Substitutions in a nanobody against a PTS sugar transporter IIA subunit

His67 was the most distinctive residue of the site. In this family of bacterial sugar transporter subunits, a histidine carries the phosphate group as it passes toward the incoming sugar. Here His67 lay on a strand beside a largely nonpolar helix face made of Val115, Leu118, Ala119 and Ser122. Around that face stood basic residues, Arg69, Lys116, Arg120, Arg123 and Lys126, with the acids Glu150 and Glu151 near one edge. The target was the PTS sugar transporter subunit IIA, possibly one domain of a longer protein.

Target sequence: MTLAEILNEDVIEVALKAKNKEEVLVEMVDLLKKGGKIKDKEEILRVVKSREELMSTAIGNGIAIPHGRSNCIDKVVAAFGKSEEGIEDFSSSDKKPVYLIFLLVVPEDNSGVNVKVLARISRLLKHNYFRELLIKTKTSQEVLSLIKKEEAKHL

The binder was a nanobody, numbered sequentially along the chain shown.

Starting binder sequence: EVQLQESGGGLVQAGGSLRLSCAASGSISDFDAMGWYRQAPGKQREVVAVIFFYGLTFYVDSVKGRFTISRDNAKNTVYLQMNSLKPEDTAVYYCNVVRAFGPGGEEWGKGTLVTVSS

Folding the sequences together gives this model.
């Protein structure tokens, strides 16, 4: 399962309106709903918030990967969001604002599928050149094209 | 291919602690994620904890606040500190390493038995 198979333009937002972590999580879950990926927005928000409250999903370098597990979905769903102003209350270990947000929700099972998807997101975002390309995007189509190209280099 | 060797299992009283170790035969910097899974008798293997190369961690809900995953790149070793152990934590614990991309991207250890008595 590739990121290109999980994402489409309707779950990509290049100019998030959110100003803080709570608003980011709401806006990102709304993206999944708008994109037809989830039915129960409130349950998905609950599991994502619950995970974030235990330990921040900010991984440094301006990236956060909020995620959760839910019985309300039958396949992995994802959204991408970009904040132009940055979100400061994610409590990143490097104390930098978060600009790039990848939301991931996986079905509740023991297959380990979420481990590989999380590993792939993290690997792609490790490289500064790719983060810089994502920051410069102006449309959801540009984001999707960049992700497809970068993932294809590893396939 | 990397070989994984778990150690540190054993019998412990409820409320006690154990530290599991997983030594890799090669550099763990080659893997994008490393983790611990467990399998209780008659149950399916389940994820317990995972650490990613960026330091992001994942824990199953039943162990959050009690277990801590960590790694030592210099020793090519991943650890699971298990505190406040309960009888339901009884299982064979397996170490696992994952590559994000490429064929054959997952390796498993042989497992170590943890038994928690009441």
């Amino acid at each position: 399962m590739t990121l290109a198979e999980i994402l489409n333009e309707d779950v990509i937002e290049v100019a998030l309106k959110a100003k803080n972590k709570e608003e980011v999580l709401v806006e990102m879950v709304d993206l999944l709903k708008k994109g037809g990926k989830i039915k129960d927005k409130e349950e998905i928000l609950r599991v994502v918030k619950s995970r974030e409250e235990l330990m921040s999903t900010a991984i440094g370098n301006g990236i956060a990967i909020p995620h959760g597990r839910s019985n309300c979905i039958d396949k992995v769903v994802a959204a991408f969001g970009k904040s132009e102003e940055g979100i400061e209350d994610f409590s990143s270990s490097d104390k930098k604002p978060v600009y790039l947000i990848f939301l991931l929700v996986v079905p509740e099972d023991n297959s380990g599928v979420n481990v590989k998807v999380l590993a792939r997101i993290s690997r792609l975002l490790k490289h500064n050149y790719f983060r810089e390309l994502l920051i410069k995007t102006k449309t959801s189509q540009e984001v999707l094209s960049l992700i497809k190209k970068e993932e294809a280099k590893h396939l | 291919e990397v070989q994984l060797q778990e150690s540190g299992g054993g019998l412990v009283q409820a409320g006690g602690s154990l530290r599991l170790s997983c030594a890799a035969s090669g550099s763990i910097s080659d893997f994008d994620a490393m983790g611990w899974y467990r399998q209780a008798p008659g149950k399916q293997r389940e994820v317990v904890a995972v650490i990613f190369f960026y330091g992001l961690t994942f824990y199953v809900d039943s162990v959050k606040g009690r277990f801590t995953i960590s790694r030592d790149n210099a020793k090519n070793t991943v650890y699971l500190q298990m505190n406040s152990l309960k009888p339901e934590d009884t299982a064979v614990y397996y170490c696992n390493v994952v590559r994000a991309f490429g064929p054959g991207g997952e390796e498993w250890g042989k497992g170590t038995l943890v038994t928690v008595s009441s």

Structures and outcomes alike were computed, not measured: each change in binding reflects how a structure prediction model scored that variant's interface.

In the starting model, the second binding loop did much of the work. Its Phe52 lay on Val115, Leu118 and Ala119, Phe53 and Tyr54 reached toward Lys126, and Leu56 covered Thr57 and Ile59. Asp32 in the first loop paired its charge with Arg123, and Phe101 in the third loop covered the helix end around Arg123 and Leu124. This design was the first template.

The first variant carried glutamate in place of Tyr54 and tyrosine in place of Ala100. Tyr54 had packed against Ile59, Ser122, Leu125 and Lys126, and its side chain had hydrogen-bonded to the backbone of Leu125 and Lys126. Ala100, in the third loop, had sat on Ala119, Arg120 and Arg123, with a backbone hydrogen bond to Arg120. The predicted interface score for the pair was likely much worse than that of the template, which was kept. Neither new side chain was given a dependable position. A charged glutamate probably suited the nonpolar surface of Ile59 and Leu125 poorly, though the pair could not be separated.

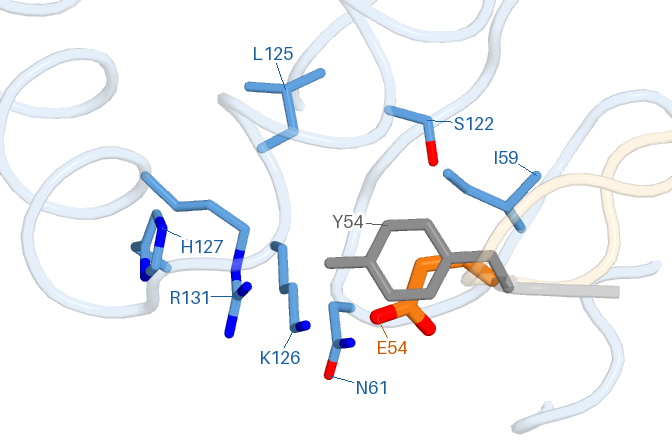
Close-up of glutamate in place of Tyr54, with the old side chain in gray, the new one in orange and the target's Ile59, Ser122, Leu125 and Lys126 among the residues in blue. Throughout, dashed lines are the polar contacts of just the one model drawn; some don't hold up in repeat predictions, and the text doesn't count them.

The second variant placed alanine at Arg99 and isoleucine at Phe101, both in the third loop. Arg99 had only grazed the target's Lys116, whereas Phe101 had covered Arg120, Arg123, Leu124, Glu151, His154 and Leu155. Adding the two substitutions was predicted to make binding weaker, and the template did not change. Ile101 kept only Arg123, and Ala99 had no lasting contact. New contacts from Asp32 to Ala119, and from Glu46 and Val47 to Asn110, did not make up the difference. The smaller isoleucine probably covered too little of the helix end.

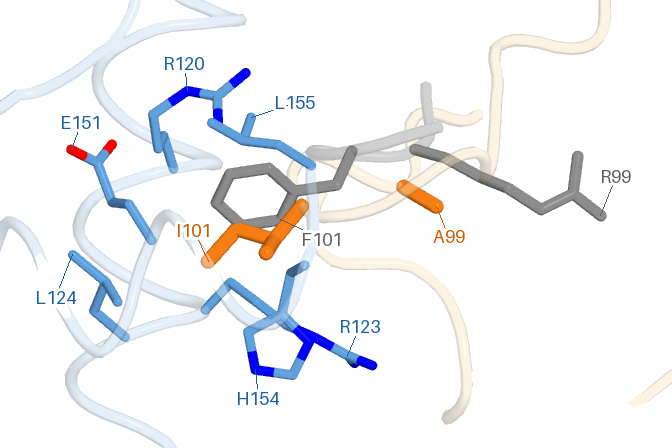
Close-up of isoleucine in place of Phe101 and alanine in place of Arg99, with the target's Arg120, Arg123, Leu124, Glu151, His154 and Leu155.

The next variant again had glutamate in place of Tyr54, this time with glutamate in place of Ala100. The residues replaced were the same: the tyrosine packed near Lys126 and the small alanine close against Ala119 and Arg120. Judged against the template, the pair was predicted to confer greatly diminished binding, so it was not carried forward. The model again failed to settle either side chain. Basic residues nearby might have been expected to welcome an acid, but any such attraction apparently did not repay the lost nonpolar packing.

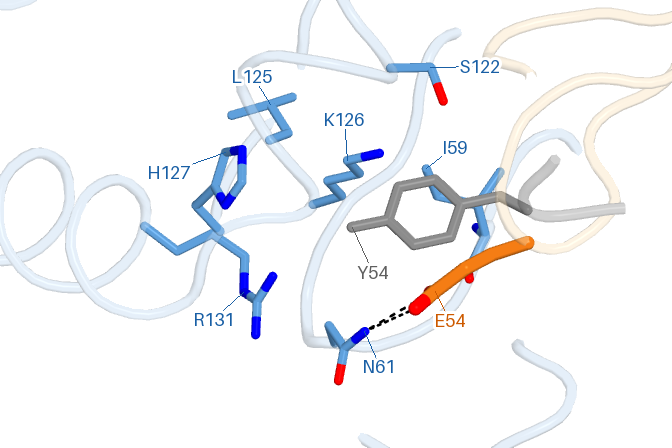
Close-up of glutamate in place of Tyr54 in the variant that also carried glutamate at position 100, with the target's Ile59, Ser122, Leu125 and Lys126 among the residues drawn.

Another variant combined lysine in place of Ala33 with arginine in place of Tyr54. Ala33, in the first loop, had made only a slight contact with Val115, while Tyr54 held the packing and hydrogen bonds already described. With both substitutions, the predicted association with the target seemed to deteriorate badly, and the template stood. Neither long basic side chain found a dependable place. Both brought positive charge to a site already rich in it, and Arg54 in particular would have had to sit near Lys126, a likely source of repulsion.

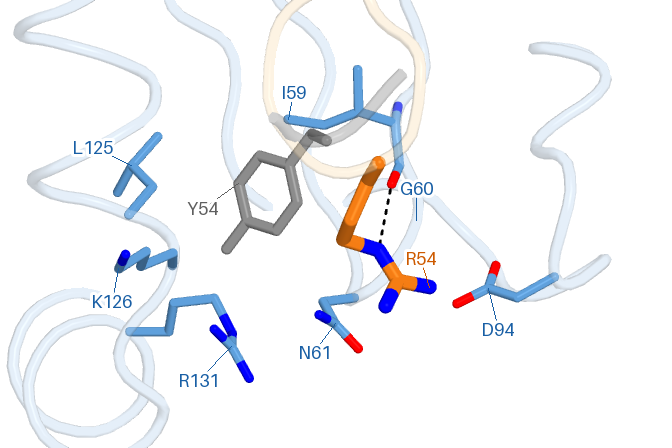
Close-up of arginine in place of Tyr54, with the target's Ile59, Asp94, Leu125, Lys126 and Arg131 among the residues drawn.

Tryptophan was then tried in place of both Phe58 and Ala100. Phe58, in the second loop, had packed on Arg69, and Ala100 had lain close to Ala119, Arg120 and Arg123. The predicted interface score for this double substitution was likely much worse than the template's, and the template was retained. Neither tryptophan was placed reliably. The large ring at position 100 probably had no room where an alanine had fitted closely, but the effect of Trp58 could not be told apart from it.

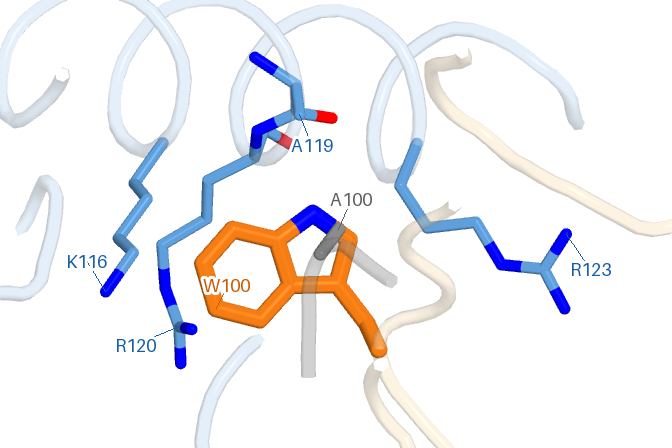
Close-up of tryptophan in place of Ala100, with the target's Lys116, Ala119, Arg120 and Arg123.

A gentler pair followed: serine in place of Ala33 and methionine in place of Phe101. Ala33 had brushed Val115, and Phe101 had capped the helix end from Arg120 to Leu124 and reached Glu151, His154 and Leu155. Adding these substitutions was predicted to make binding about the same, so the template was unchanged. Ser33 touched Val115 and Ala119 only lightly. Met101 still packed on Arg120, Arg123, Leu124 and His154, and Glu46 and Val47 gained contacts with Asn110. Methionine is long and nonpolar, which probably let it keep most of the phenylalanine's surface.

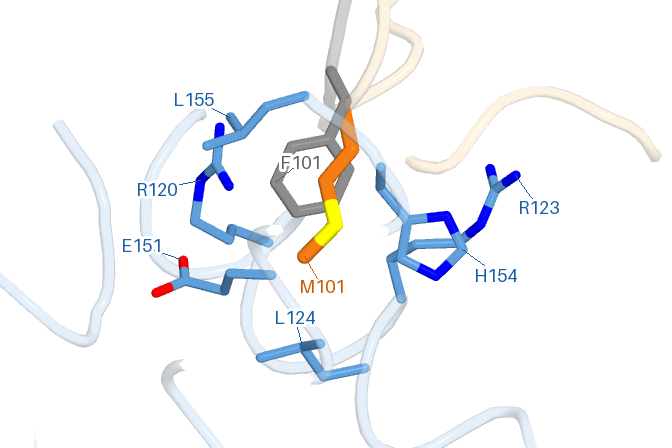
Close-up of methionine in place of Phe101, with the target's Arg120, Arg123, Leu124, Glu151, His154 and Leu155.

Leucine next replaced both Phe52 and Phe53. Phe52 had packed on Val115, Leu118 and Ala119, and Phe53 on Ser122, Arg123 and Lys126. Judged against the template, the two substitutions were predicted to confer almost no change in binding, and they were not adopted. Leu52 kept Leu118, while Leu53 made only light contact with Lys126. The contacts thinned without a matching loss, which they do not explain; the retained nonpolar character may have helped.

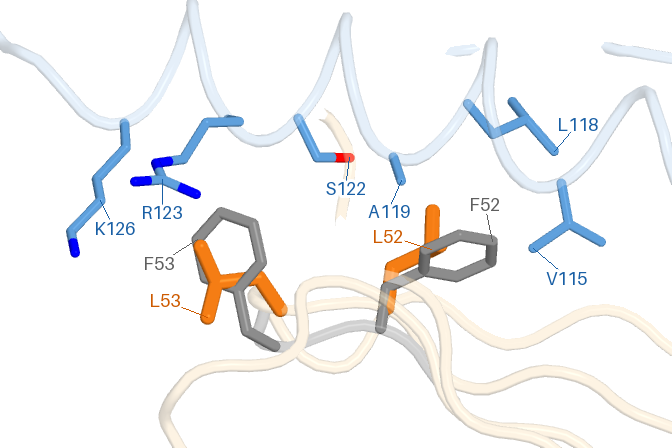
Close-up of leucine in place of Phe52 and Phe53, with the target's Val115, Leu118, Ala119, Ser122, Arg123 and Lys126.

The following variant had isoleucine in place of both Tyr54 and Phe58. Tyr54 had combined packing with hydrogen bonds to the backbone of Leu125 and Lys126, and Phe58 had rested on Arg69. With both substitutions, the predicted association seemed to improve greatly, and this variant became the new template. Ile54 still packed on Ile59, Ser122 and Lys126, although the tyrosine's hydrogen bonds were gone. Ile58 turned to His67 and Leu118, Leu56 also reached Leu118, and Asp32 met Ala119. A likely reason was better nonpolar contact around Leu118, but the pair could not be divided.

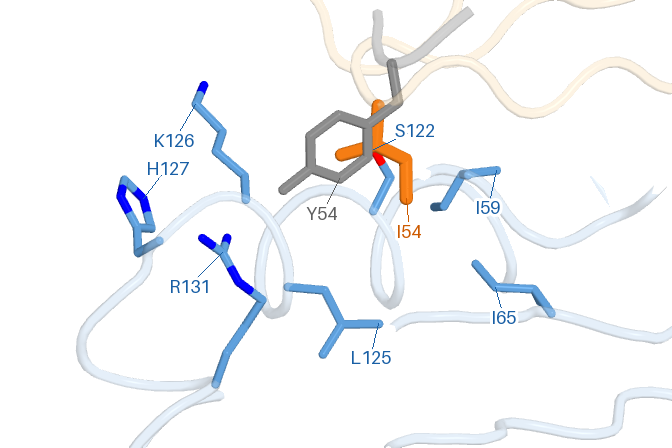
Close-up of isoleucine in place of Tyr54, with the target's Ile59, Ile65, Ser122, Leu125 and Lys126 among the residues drawn.

On this new template, leucine replaced Val50 and Ala100. Val50, in the second loop, packed on Val115; Ala100 packed on Ala119 and Arg120 and kept its backbone hydrogen bond to Arg120. The predicted interface score for the pair was likely much worse than the template's, and the template remained in place. Leu50 still met Val115, and Leu100 touched Lys116, Ala119 and Arg120, but the backbone bond was lost. So were Asp32's contacts with Ala119 and Arg123 and Leu56's with Leu118. The added bulk probably disturbed its surroundings, at one position or both.

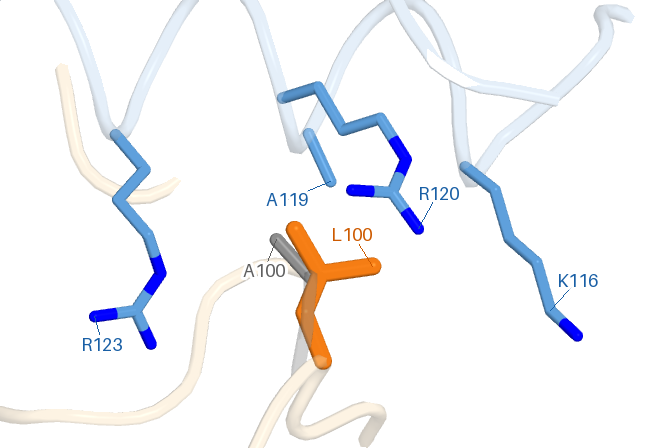
Close-up of leucine in place of Ala100, with the target's Lys116, Ala119, Arg120 and Arg123.

The next pair was alanine in place of Val50 and leucine in place of Val98. Val50 packed on Val115, and Val98, at the start of the third loop, only skimmed Val115, Lys116 and Ala119. Adding both was predicted to make binding tighter, and the variant became the template. Ala50 kept its contact with Val115, and Leu98 now packed on Lys116. Glu46 hydrogen-bonded to Asn110, and Val47 joined it there, while Leu56 gave up Ile65. The longer leucine probably filled space that valine had left, though Ala50 may have contributed.

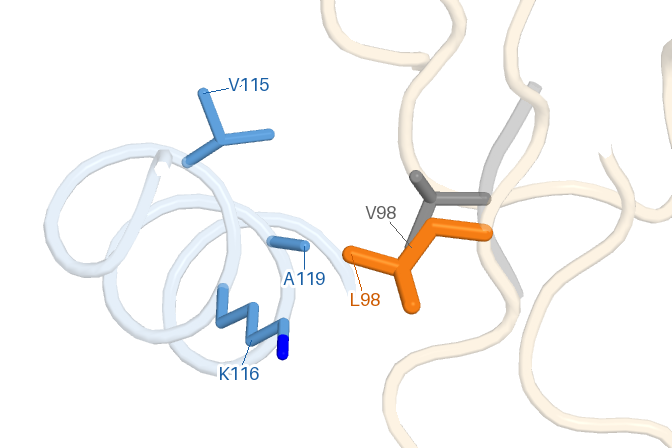
Close-up of leucine in place of Val98, with the target's Val115, Lys116 and Ala119.

Phe52 and Phe53 were then revisited, with leucine at the first and isoleucine at the second. In this template Phe52 packed on Val115, Leu118 and Ala119, and Phe53 on Lys126. Judged against the template, the substitutions were predicted to confer roughly no change in binding, and they were left out. Leu52 packed on Leu118, Ala119 and Ser122, and Ile53 on Ser122 and Lys126. Ile58 gained Val115, while Asp32 lost Ala119 and Leu56 lost Leu118. One nonpolar side chain had replaced another, and gains and losses seemed to balance.

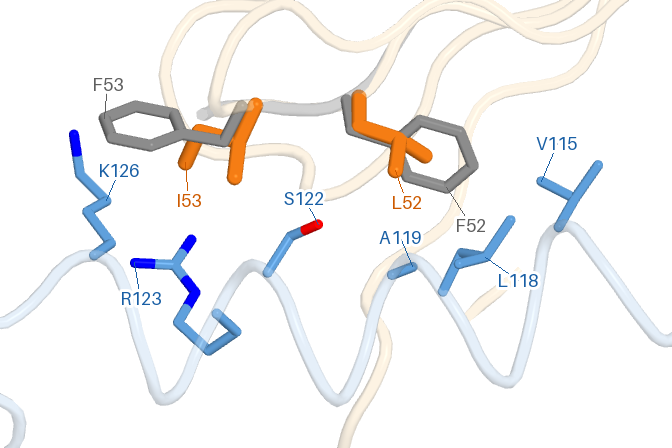
Close-up of leucine in place of Phe52 and isoleucine in place of Phe53, with the target's Val115, Leu118, Ala119, Ser122, Arg123 and Lys126.

Tryptophan in place of Leu56 came together with glutamate in place of Phe101. Leu56 packed on Thr57, Ile59, His67 and Leu118; Phe101 covered Arg120, Arg123, Leu124, Glu151 and His154. With this pair, the predicted association seemed to deteriorate badly, and the template was kept. Trp56 packed on Ile65, His67, Leu104 and Leu118 and hydrogen-bonded to His67, yet Glu101 held only His154. The binder's Thr57 lost its backbone bond to Arg51, and Asp61 came near the like charge of the target's Glu108. Exchanging a broad nonpolar ring for an acid probably hurt at position 101, but Trp56 may have shared in the loss.

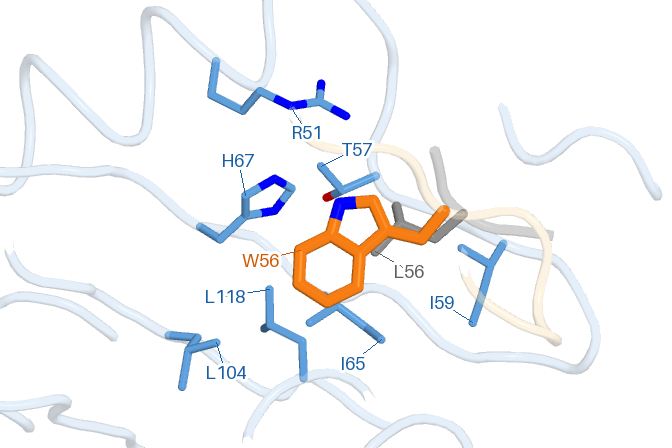
Close-up of tryptophan in place of Leu56, with the target's Arg51, Thr57, Ile59, Ile65, His67, Leu104 and Leu118.

Glycine in place of Ala50 was paired with phenylalanine in place of Leu56. Ala50 packed on Val115, and Leu56 on Thr57, Ile59, His67 and Leu118. The predicted interface score for the pair was likely much worse than the template's, which was retained. Gly50 held no lasting contact, Phe56 met the same residues as the leucine, and Ile54 lost Lys126. Glycine's missing side chain probably cost the contact with Val115, but these contacts do not account for so large a fall.

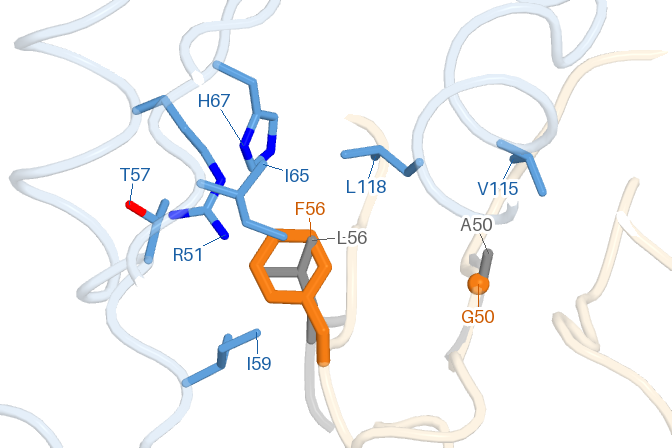
Close-up of phenylalanine in place of Leu56 and glycine in place of Ala50, with the target's Arg51, Thr57, Ile59, Ile65, His67, Val115 and Leu118.

In the third loop, tryptophan replaced Arg99 and glycine replaced Ala100. Arg99 had no lasting contact with the target, while Ala100 packed on Ala119 and Arg120 and made its backbone bond to Arg120. Adding the two was predicted to make binding tighter, and the variant became the template. Trp99 still had no lasting contact, and Gly100 only brushed Arg123. The gains lay elsewhere: backbone hydrogen bonds from Asp30 to Lys126 and from Asp32 to Ser122, and packing of Tyr37 on Gly112. Glycine's small size may have allowed this adjustment, but the contacts do not settle which substitution mattered.

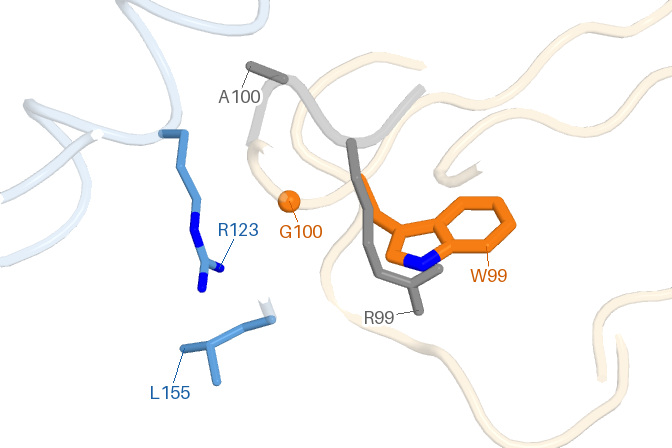
Close-up of glycine in place of Ala100 and tryptophan in place of Arg99, with the old binder laid onto the new pose and the target's Arg123 and Leu155 drawn.

Methionine in place of Phe52 was combined with asparagine in place of Ile58. Phe52 packed on Val115, Leu118, Ala119 and Ser122, and Ile58 on Leu118. Judged against the template, the pair was predicted to confer diminished binding, and the template was unchanged. Met52 lost only Val115. Asn58 exchanged its packing on Leu118 for a hydrogen bond to Asn114, and the salt bridge between the binder's Glu106 and Lys116 disappeared. A polar side chain was probably a poor partner for Leu118, though Met52 could not be excluded as a cause.

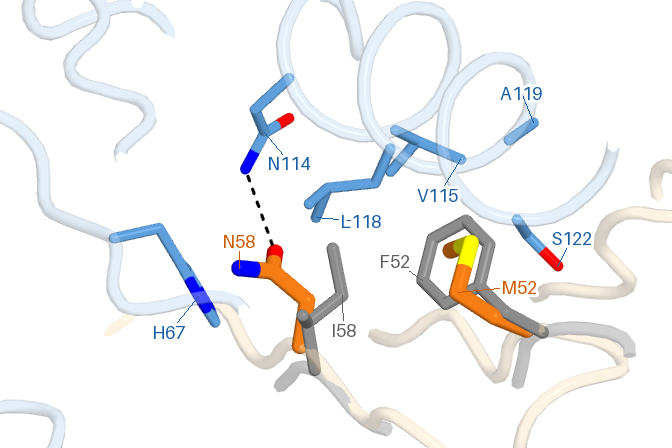
Close-up of methionine in place of Phe52 and asparagine in place of Ile58, with the target's His67, Asn114, Val115, Leu118, Ala119 and Ser122.

Finally, valine replaced Met34 and serine replaced Leu98. Met34, in the first loop, had no lasting contact with the target, whereas Leu98 packed on Val115, Lys116 and Ala119. With both substitutions, the predicted association seemed to deteriorate badly, and the template stood. Ser98 only grazed Ala119, Val34 made no lasting contact, and packing of Tyr37 on Gly112 and Phe52 on Ser122 was lost. Serine is small and polar, and probably could not replace leucine's nonpolar cover.

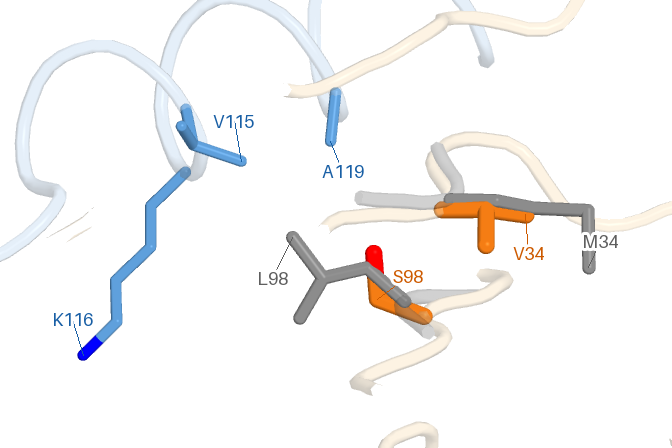
Close-up of serine in place of Leu98 and valine in place of Met34, with the target's Val115, Lys116 and Ala119.

The best design overall was therefore the variant with Trp99 and Gly100, which also carried Ile54, Ile58, Ala50 and Leu98. It was predicted to bind far better than the starting nanobody.

Final binder sequence: EVQLQESGGGLVQAGGSLRLSCAASGSISDFDAMGWYRQAPGKQREVVAAIFFIGLTIYVDSVKGRFTISRDNAKNTVYLQMNSLKPEDTAVYYCNVLWGFGPGGEEWGKGTLVTVSS

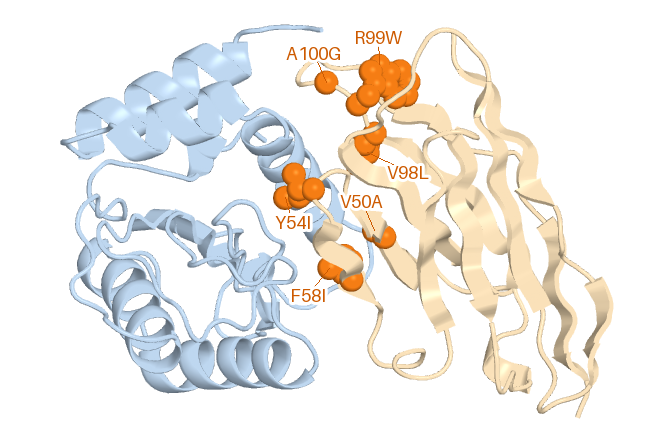
The whole final complex, with the target in pale blue, the binder in pale orange and the side chains that differ from the start as orange spheres.

Taken together, the predictions favored a nonpolar binder surface over the helix face of Val115, Leu118 and Ala119, framed by acids that meet the basic rim. Position 54 favored an uncharged, nonpolar side chain such as isoleucine; every variant with glutamate or arginine there fell sharply, though always with a partner substitution. Position 58 appeared to favor isoleucine, while tryptophan and asparagine appeared only in losing pairs. Position 98 favored leucine, long enough to cover Val115 and Lys116. Positions 52 and 53 accepted leucine, and 53 also isoleucine, with little predicted change.

Position 101 favored a large nonpolar side chain: phenylalanine served, methionine held, and isoleucine and glutamate came with losses. Position 56 was best left as leucine, since both aromatic replacements appeared in losing pairs. Position 50 seemed to want something small but not absent, with alanine favored over glycine or leucine, again with doubt because each was tested in company. Position 100 favored very small residues; tyrosine, glutamate, tryptophan and leucine all accompanied large predicted losses.

In the final model, Asp32 paired with Lys126, Asp61 with Arg69 and Glu106 with Lys116. None of these acids was ever substituted, so their value is inferred from charge alone, but keeping them is reasonable. The predictions advise most clearly against charge at position 54, bulk at position 100 and small or polar replacements for the nonpolar side chains at positions 98 and 101.